# Reading a Helical Minibinder Against a DUF4440 Domain, One Substitution at a Time

The target is a DUF4440 domain-containing protein from Actinomycetota, possibly one domain of a longer chain. The binder is a 63-residue minibinder.

Target sequence: MNDTKQSAEDLAILAQLNNDYVHSDQFNDVQRFSEFLAEDFIVQTPGVTRNREEFLEYIAKPRPFKDLAVHDVNIRILSDVALIHARATYTMLDDGVHQEALYTDTYQKREGTWVCVAACAIAPGA

Starting binder: NLSDEDLERIEEAIKAMERIVERMKAEGKNSTAAEVLLDYAKRSGDLEDAEYLLEQIEKMAAQ

A model of the two together, with the target as the first chain:
């Protein structure tokens, strides 16, 4: 098996999944999230932990921000687990304040398909 | 283990990827995923990777 070719294919899939995550978060794409979030998915943000069902319900609500974008994307493939590190930027709708967050999302290849098993974000200070 | 022809083909593929990424940026498209793939292609130094990743970047630009 050509390890280099397999890694390139996995990288392309993971890069697209990161784009899909960001787009779905901004535009309430619950259907897309339901396709790649693992059944045991957990997301943690400051002070909040949500499972898959809770997150999908949350994403279905109006987003309090606009212009969600990601930067400095670093995808690390560790066998059947992958980490996506990046920096998100967005603008709050209520006061126009620009925000940044660092995140790490964890993917696992299950039965030949990459699924998101965890997301964790560190918001800027209060 | 790479021939001169292989190295030239890799360089051509990488330049093609760079042009596509720059076009995506100029058009205001999200080039983030393509940039990740381009950076990997530069580090890989493998012809099969370069050709595969060029194909993927072309698909991303067409979206």
């Amino acid at each position: 098996m050509n390890d280099t070719k397999q890694s390139a294919e996995d990288l392309a899939i993971l890069a697209q999944l990161n784009n899909d995550y960001v787009h779905s978060d901004q535009f309430n794409d619950v259907q897309r999230f339901s396709e790649f979030l693992a059944e045991d998915f957990i997301v943690q943000t400051p002070g909040v932990t949500r499972n898959r069902e809770e997150f999908l319900e949350y994403i279905a609500k109006p987003r309090p921000f606009k212009d969600l974008a990601v930067h400095d994307v670093n995808i690390r493939i560790l066998s059947d687990v992958a980490l996506i590190h990046a920096r998100a930027t967005y603008t709050m709708l209520d006061d126009g304040v620009h925000q940044e967050a660092l995140y790490t999302d964890t993917y696992q290849k299950r039965e030949g398909t990459w699924v998101c098993v965890a997301a964790c974000a560190i918001a800027p200070g209060a | 283990n790479l021939s001169d022809e292989d190295l030239e083909r890799i360089e051509e593929a990488i330049k093609a990827m760079e042009r596509i990424v720059e076009r995506m940026k100029a058009e205001g498209k999200n080039s983030t995923a393509a940039e990740v793939l381009l950076d990997y292609a530069k580090r890989s130094g493998d012809l099969e990777d370069a050709e595969y990743l060029l194909e993927q970047i072309e698909k991303m630009a067409a979206q």

The binder sits on the target's first helix, around Thr4, Ala8, Leu11, Ala12 and Ala15, and on a neighboring strand patch that includes Val73 and Ile75. It makes contact mainly through its second and third helices and the loop between them. Much of this surface is small and greasy, with polar residues such as Asn2, Lys5 and Asn19 around it.

Nobody made or tested any of these binders; every structure and every binding outcome here is a computer prediction. Each mutant was built on the best design so far, the incumbent, and replaced it only if it was predicted to bind better.

## 1. Y40F

Tyr40, on the binder's second helix, packed against the target's Ala8 and Leu11. The substitution removes its hydroxyl and keeps the ring.

Within the binding region of the binder, Y40F was predicted to have a neutral influence on binding to the target, so the incumbent stayed. Phe40 kept both contacts. The ring probably does most of the work here, with the hydroxyl adding little.

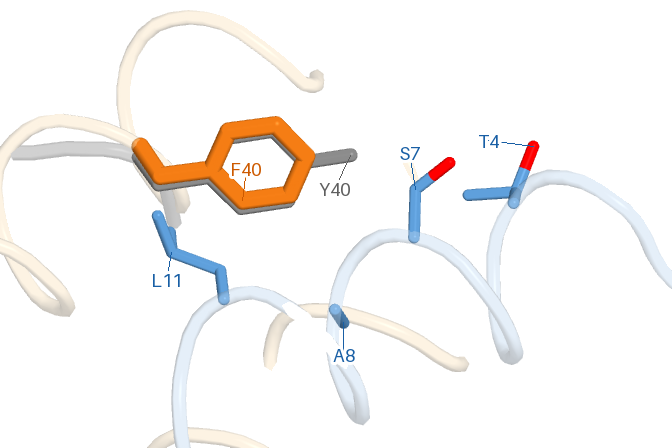
Y40F beside the target's Thr4, Ser7, Ala8 and Leu11, with the old side chain in gray, the new one in orange and the target's residues in blue. Only one of the repeated predictions is pictured each time, with dashes for its possible hydrogen bonds; the text follows the consensus of the predictions, so the two can differ.

## 2. V36F/Y40T/D46Q/E48Q

Val36 packed on the target's Leu11, Val73 and Ile75, and Tyr40 on Ala8 and Leu11. Asp46, in the loop, touched Thr4, while Glu48 only grazed Lys5.

With all four substitutions, the complex was predicted to form far less readily. The model found no binding pose it could trust, so there are no new contacts to read. Swapping the aromatic Tyr40 for small, polar threonine may have contributed, but the four changes can't be separated.

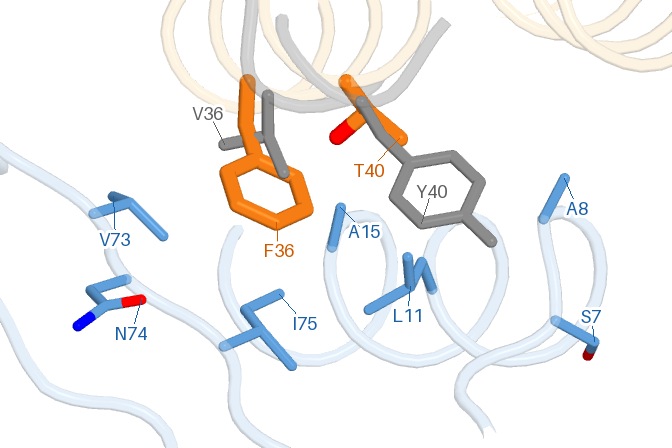
V36F and Y40T near the target's Ala8, Leu11, Val73 and Ile75.

## 3. R23E/V36I

Arg23, on the first helix, had no steady contact with the target. Val36 was the residue packed on Leu11, Val73 and Ile75.

This mutant was probably no different a binder from the incumbent, by prediction, and the incumbent stayed. Ile36 held all three of Val36's contacts and added the target's Ala15, while the binder's Thr32 lost its contact with Val73. Isoleucine is only slightly larger than valine and just as greasy, which probably explains why the site tolerated it.

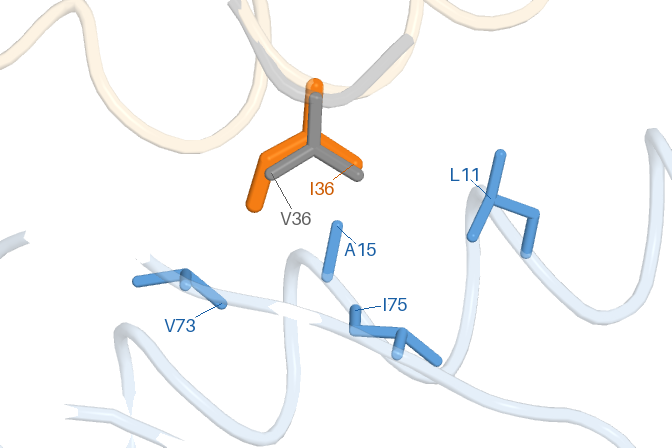
V36I against the target's Leu11, Ala15, Val73 and Ile75.

## 4. A33E/Y40F/Y52F/M60Y

Ala33 packed on the target's Ala15. Tyr40 covered Ala8 and Leu11, Tyr52 covered Ala8 and Glu9, and Met60, near the end of the third helix, brushed Ala12 and Gln16.

Binding to the target was predicted to show a loss relative to the incumbent. Yet contacts were gained: Glu33 hydrogen-bonded to Asn18 and to the backbone of Asn19, and Tyr60 to the backbone of Ala15 and Gln16. The contacts don't explain the loss, and a longer contact list was evidently no guarantee of a better prediction.

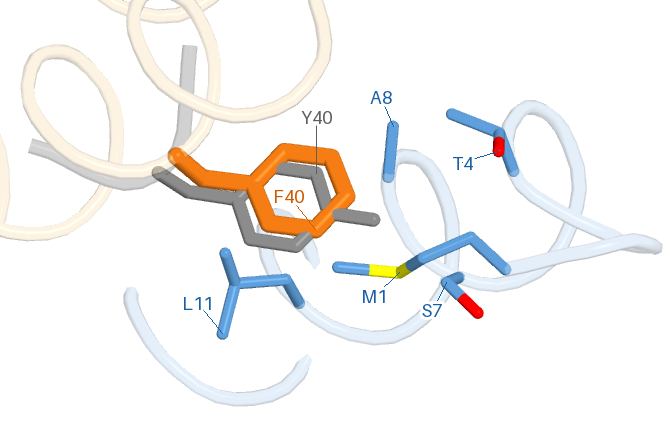
Y40F, as part of the four-substitution mutant, near the target's Thr4, Ser7, Ala8 and Leu11.

## 5. A33L

This time Ala33, the small residue resting on the target's Ala15, was changed alone.

As a result of A33L, affinity toward the target was predicted to be lost, and by a large margin. No trustworthy pose emerged. Leucine is much bulkier than alanine, so the likeliest reading is that this close-packed spot has no room for it.

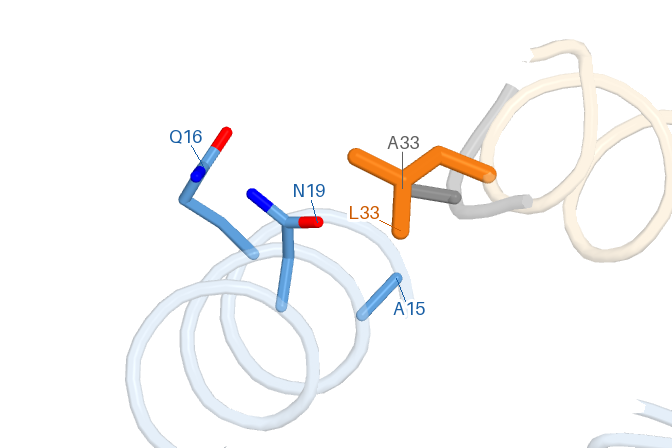
A33L near the target's Ala15, Gln16 and Asn19.

## 6. L53F

Leu53, on the third helix, packed on the target's Ala8.

Within the binding region, L53F was predicted to disfavor binding to the target. Phe53 kept Ala8 and reached Leu11, and the binder's Tyr40 gained a hydrogen bond to the backbone of Ile75. But three contacts by neighboring binder residues disappeared: Thr32 with Val73, Val36 with Leu11, and Tyr40 with Ala8. The larger ring probably displaced its neighbors.

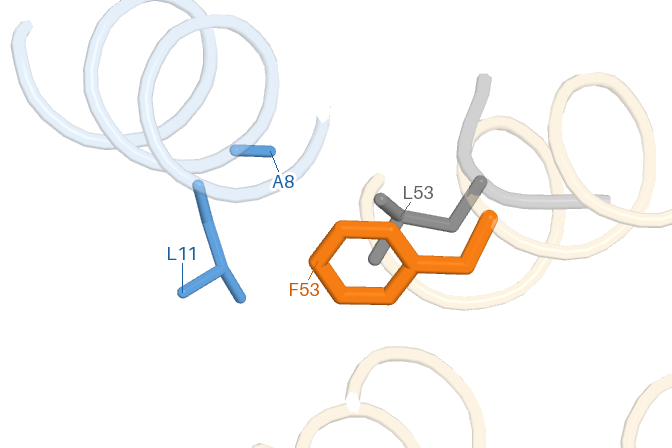
L53F beside the target's Ala8 and Leu11.

## 7. L53A/M60L

The same Leu53 was cut back to alanine, together with a change at Met60, which only brushed the target's Ala12 and Gln16.

If the binder underwent L53A/M60L, its complex with the target was predicted to form far less readily, again without a reliable pose. Alanine gives up most of leucine's greasy surface, a plausible cause, though M60L can't be ruled out as a contributor.

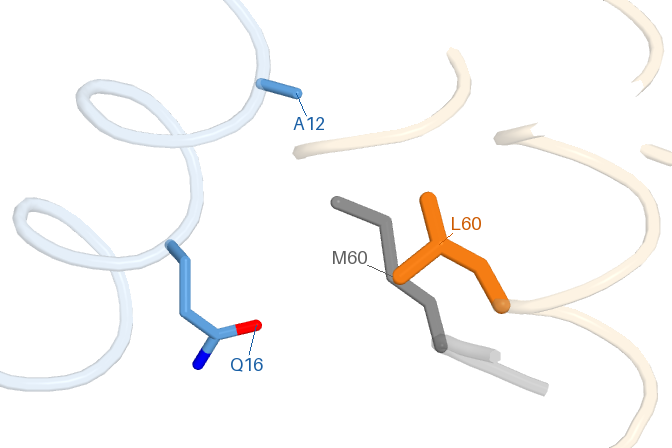
M60L near the target's Ala12 and Gln16.

## 8. Y52G/L53I

Tyr52 packed on the target's Ala8 and Glu9, next to Leu53 on Ala8.

Carrying both substitutions, the binder was probably weaker than the incumbent, according to the prediction. The pose shifted, and Gly52 and Ile53 were left only grazing Ala8. Thr32, Leu37 and Gln56 of the binder picked up new contacts, while Thr32, Val36 and Tyr40 each lost one. Glycine has no side chain to replace the tyrosine ring, which may be why the binder slid.

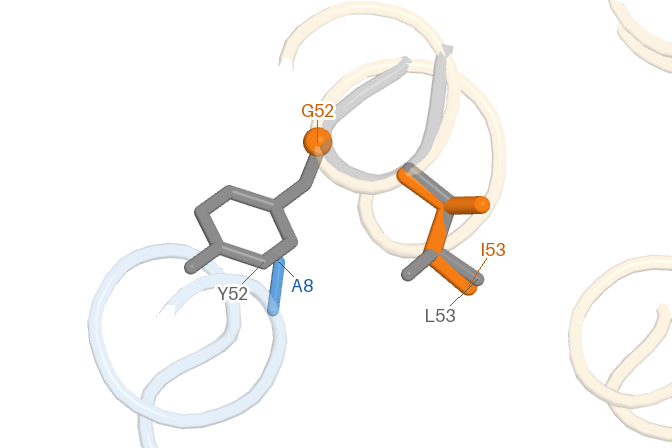
Y52G and L53I near the target's Ala8, with the old binder laid onto the new pose.

## 9. N30H

Asn30, in the loop before the second helix, lightly touched the target's Asn19.

Binding was examined for the N30H variant, and the predicted result was a loss relative to the incumbent. The binder settled in a different pose, with His30 packed on the target's Ile42. Histidine is larger than asparagine and has a ring, so it may favor a different neighbor, but the contacts don't show why the whole binder moved.

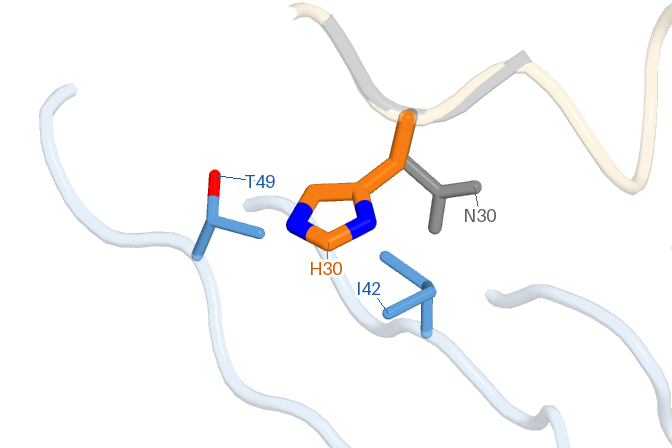
N30H near the target's Ile42 and Thr49, with the old binder laid onto the new pose.

## 10. T32S

Thr32, early in the second helix, packed on the target's Val73. Serine keeps the hydroxyl and drops a methyl group.

As a result of T32S, affinity toward the target was predicted to be gained, and the mutant became the incumbent. Ser32 traded the Val73 contact for a hydrogen bond to the target's Asn19, and the binder's Gln63 gained one to Gln16. A smaller polar residue probably suits this edge, where asparagine offers a polar partner.

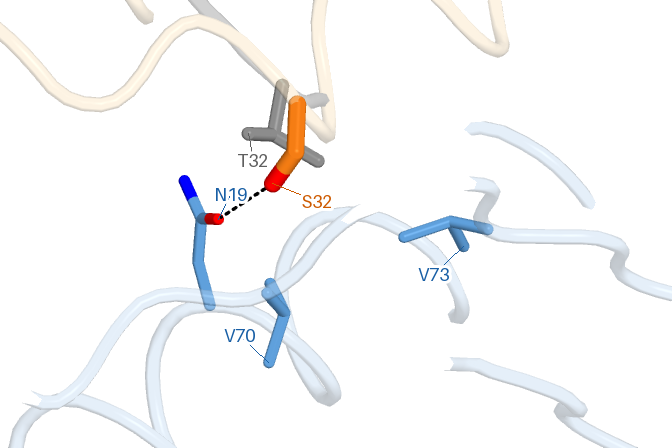
T32S near the target's Asn19, Val70 and Val73.

## 11. S44E/D49A

Built on T32S, this mutant changed two residues near the target's Thr4: Ser44, which barely reached it, and Asp49, which packed on it.

Within the binding region, S44E/D49A was predicted to favor binding to the target, and both substitutions were carried forward. Glu44 and Ala49 both packed on Thr4. Tyr40 also packed there and hydrogen-bonded to its backbone, while Asp46 hydrogen-bonded to Asn2. Glutamate's longer side chain probably helps it reach Thr4, but the pair can't be credited separately.

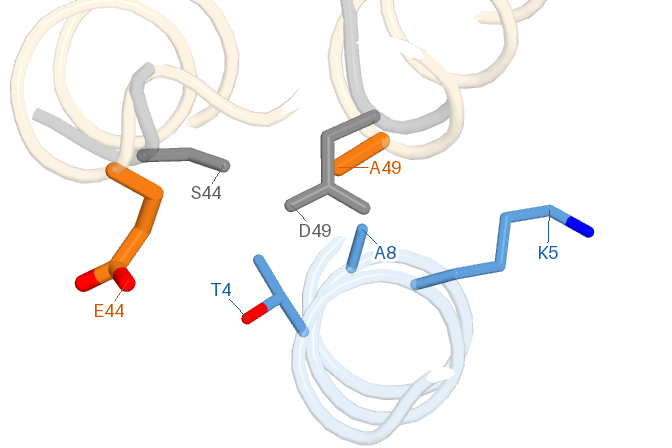
S44E and D49A around the target's Thr4, Lys5 and Ala8.

## 12. V36I/L37G/E44Q/L53P

Val36 covered the target's Leu11, Val73 and Ile75, Leu37 covered Leu11 and Ala12, Glu44 touched Thr4, and Leu53 touched Ala8.

With these four substitutions, the complex was predicted to form far less readily, with no dependable pose. Glycine and proline both tend to disrupt helices, and here each replaced a leucine within one. They are the likeliest culprits, although the mutant doesn't isolate either.

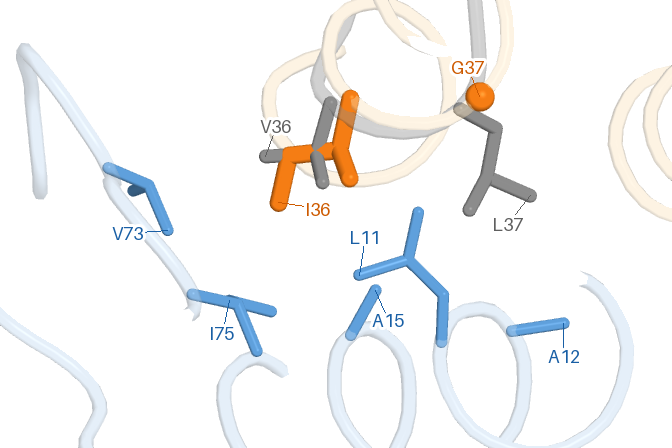
V36I and L37G near the target's Leu11, Ala12, Val73 and Ile75, with the variant laid onto the earlier design's pose.

## 13. N1H/Y40F/R43E/I57T

Only Tyr40 of these four had steady contact with the target: it packed on Thr4, Ala8 and Leu11 and hydrogen-bonded to the backbone of Thr4. Asn1, Arg43 and Ile57 had none.

Carrying the four substitutions, the binder was probably stronger than the incumbent, by prediction, and all four were kept. Phe40 lost the hydrogen bond but held its packing and added Ser7. The other three still touched nothing steadily, so the contacts don't explain the gain.

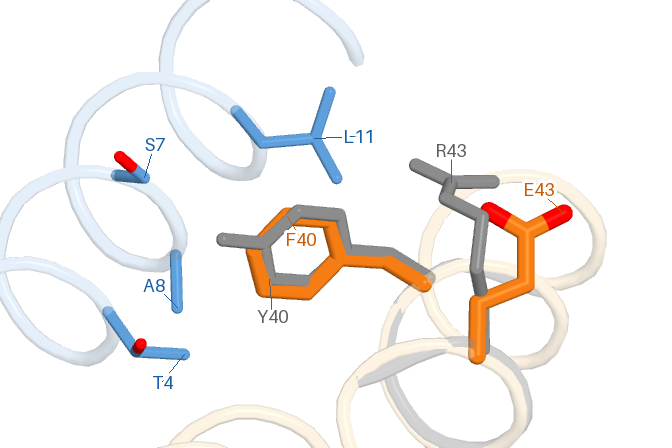
Y40F and R43E near the target's Thr4, Ser7, Ala8 and Leu11.

## 14. L37M/A49V

Leu37 packed on the target's Leu11 and Ala12, and Ala49 on Thr4.

Binding was predicted to show a loss relative to the incumbent. Met37 kept only Ala12. Val49 added Ala8, and the binder's Glu48 formed a salt bridge with Lys5, but Phe40 and Asp46 both let go of Thr4, and Asp46 lost its hydrogen bond to Asn2. Valine's extra bulk may have pushed the loop away.

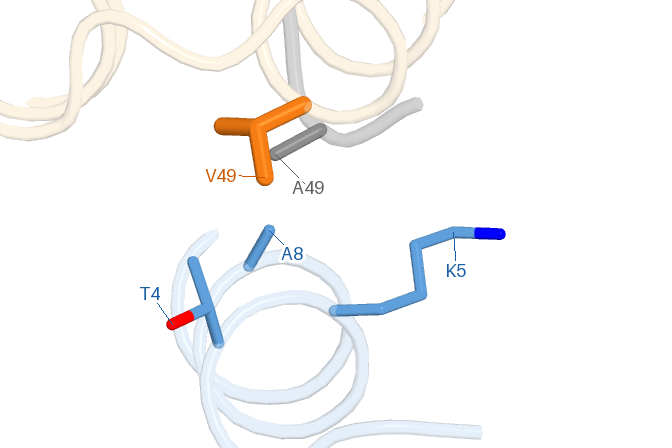
A49V near the target's Thr4, Lys5 and Ala8.

## 15. S32D/L37F/L53M/Q63G

Ser32 now only grazed Asn19, Val70 and Val73. Leu37 packed on Leu11 and Ala12, Leu53 on Ala8, and Gln63 hydrogen-bonded to Gln16, all on the target.

Affinity toward the target was predicted to be lost, again by a large margin. Asp32 hydrogen-bonded to the backbone of Asp72, and Phe37 added Ala15. Against that, Gly63 lost the Gln16 bond, Asn30 lost one to Asn19, Ala33 lost Ala15 and Val36 lost Ile75. Placing a negative charge near the target's Asp72 probably didn't help.

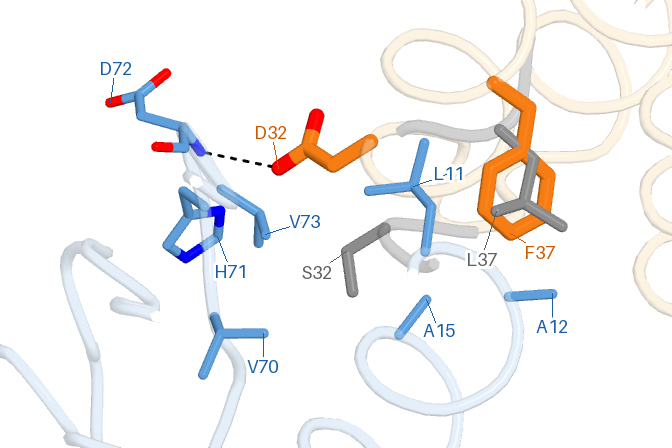
S32D and L37F near the target's Leu11, Ala12, Ala15, Asp72 and Val73.

## 16. S3T/Y52F

Ser3 had no steady contact. Tyr52 packed on the target's Lys5, Ala8 and Glu9.

Within the binding region, S3T/Y52F was predicted to have a neutral influence on binding, and the incumbent stayed. Phe52 kept all three contacts and added Ala12. As at position 40 in the first mutant, the ring seems to matter more than the hydroxyl.

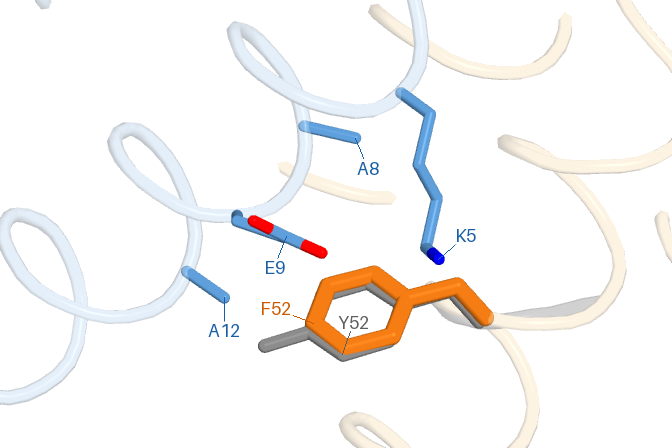
Y52F near the target's Lys5, Ala8, Glu9 and Ala12.

## 17. V36T/E48D

Val36 still covered the target's Leu11, Val73 and Ile75. Glu48 packed on Lys5 and hydrogen-bonded to Asn2.

With both substitutions, the complex was predicted to form less readily. Thr36 lost Val73, and Asp48 kept Lys5 but lost the bond to Asn2. Threonine is more polar than valine, a poor match for a greasy patch, and aspartate is shorter than glutamate. Either could account for the loss.

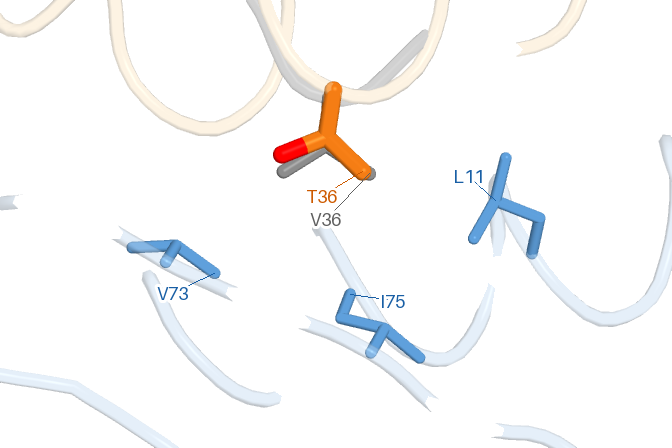
V36T against the target's Leu11, Val73 and Ile75.

## The final design

The best design is the incumbent from the thirteenth mutant. It differs from the start by N1H, T32S, Y40F, R43E, S44E, D49A and I57T, and is predicted to bind far better.

Final binder: HLSDEDLERIEEAIKAMERIVERMKAEGKNSSAAEVLLDFAKEEGDLEAAEYLLEQTEKMAAQ

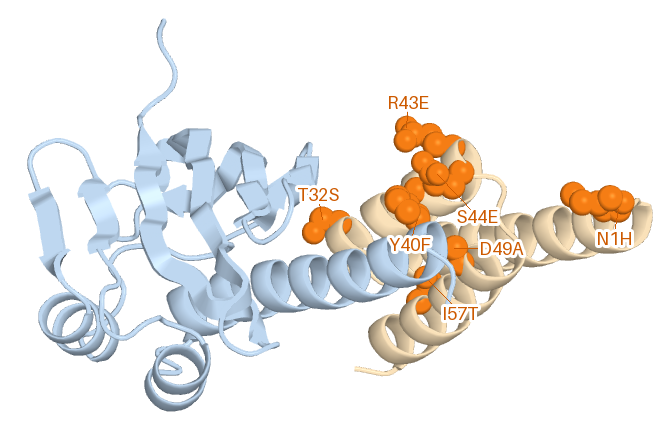
The whole final complex, with the target in pale blue, the binder in pale orange and the side chains that differ from the start as orange spheres.

## What this target wants from a binder

The predictions favor a greasy core on the second and third helices. Position 36 wants a compact aliphatic side chain: valine served throughout, isoleucine passed in one mutant, and threonine and phenylalanine appeared only in losing combinations. Leucine is the safest choice at 37 and 53. Phenylalanine alone hurt at 53, and every other replacement at either position came in a mutant that lost.

Positions 40 and 52 want an aromatic ring, with or without the hydroxyl. Position 33 should stay small, since leucine there was predicted to be very costly.

Around that core, polar residues suit the edges. Serine at 32 faces Asn19, and asparagine at 30 was better than histidine. Near Thr4, Lys5 and Asn2, the favored set is glutamate at 44, aspartate at 46, glutamate at 48 and alanine at 49, though the evidence comes from combined changes. Gln63 can add a bond to Gln16.

The things to avoid are bulk against Ala15, helix breakers in the contact helices, and trading away the greasy core for extra polar contacts.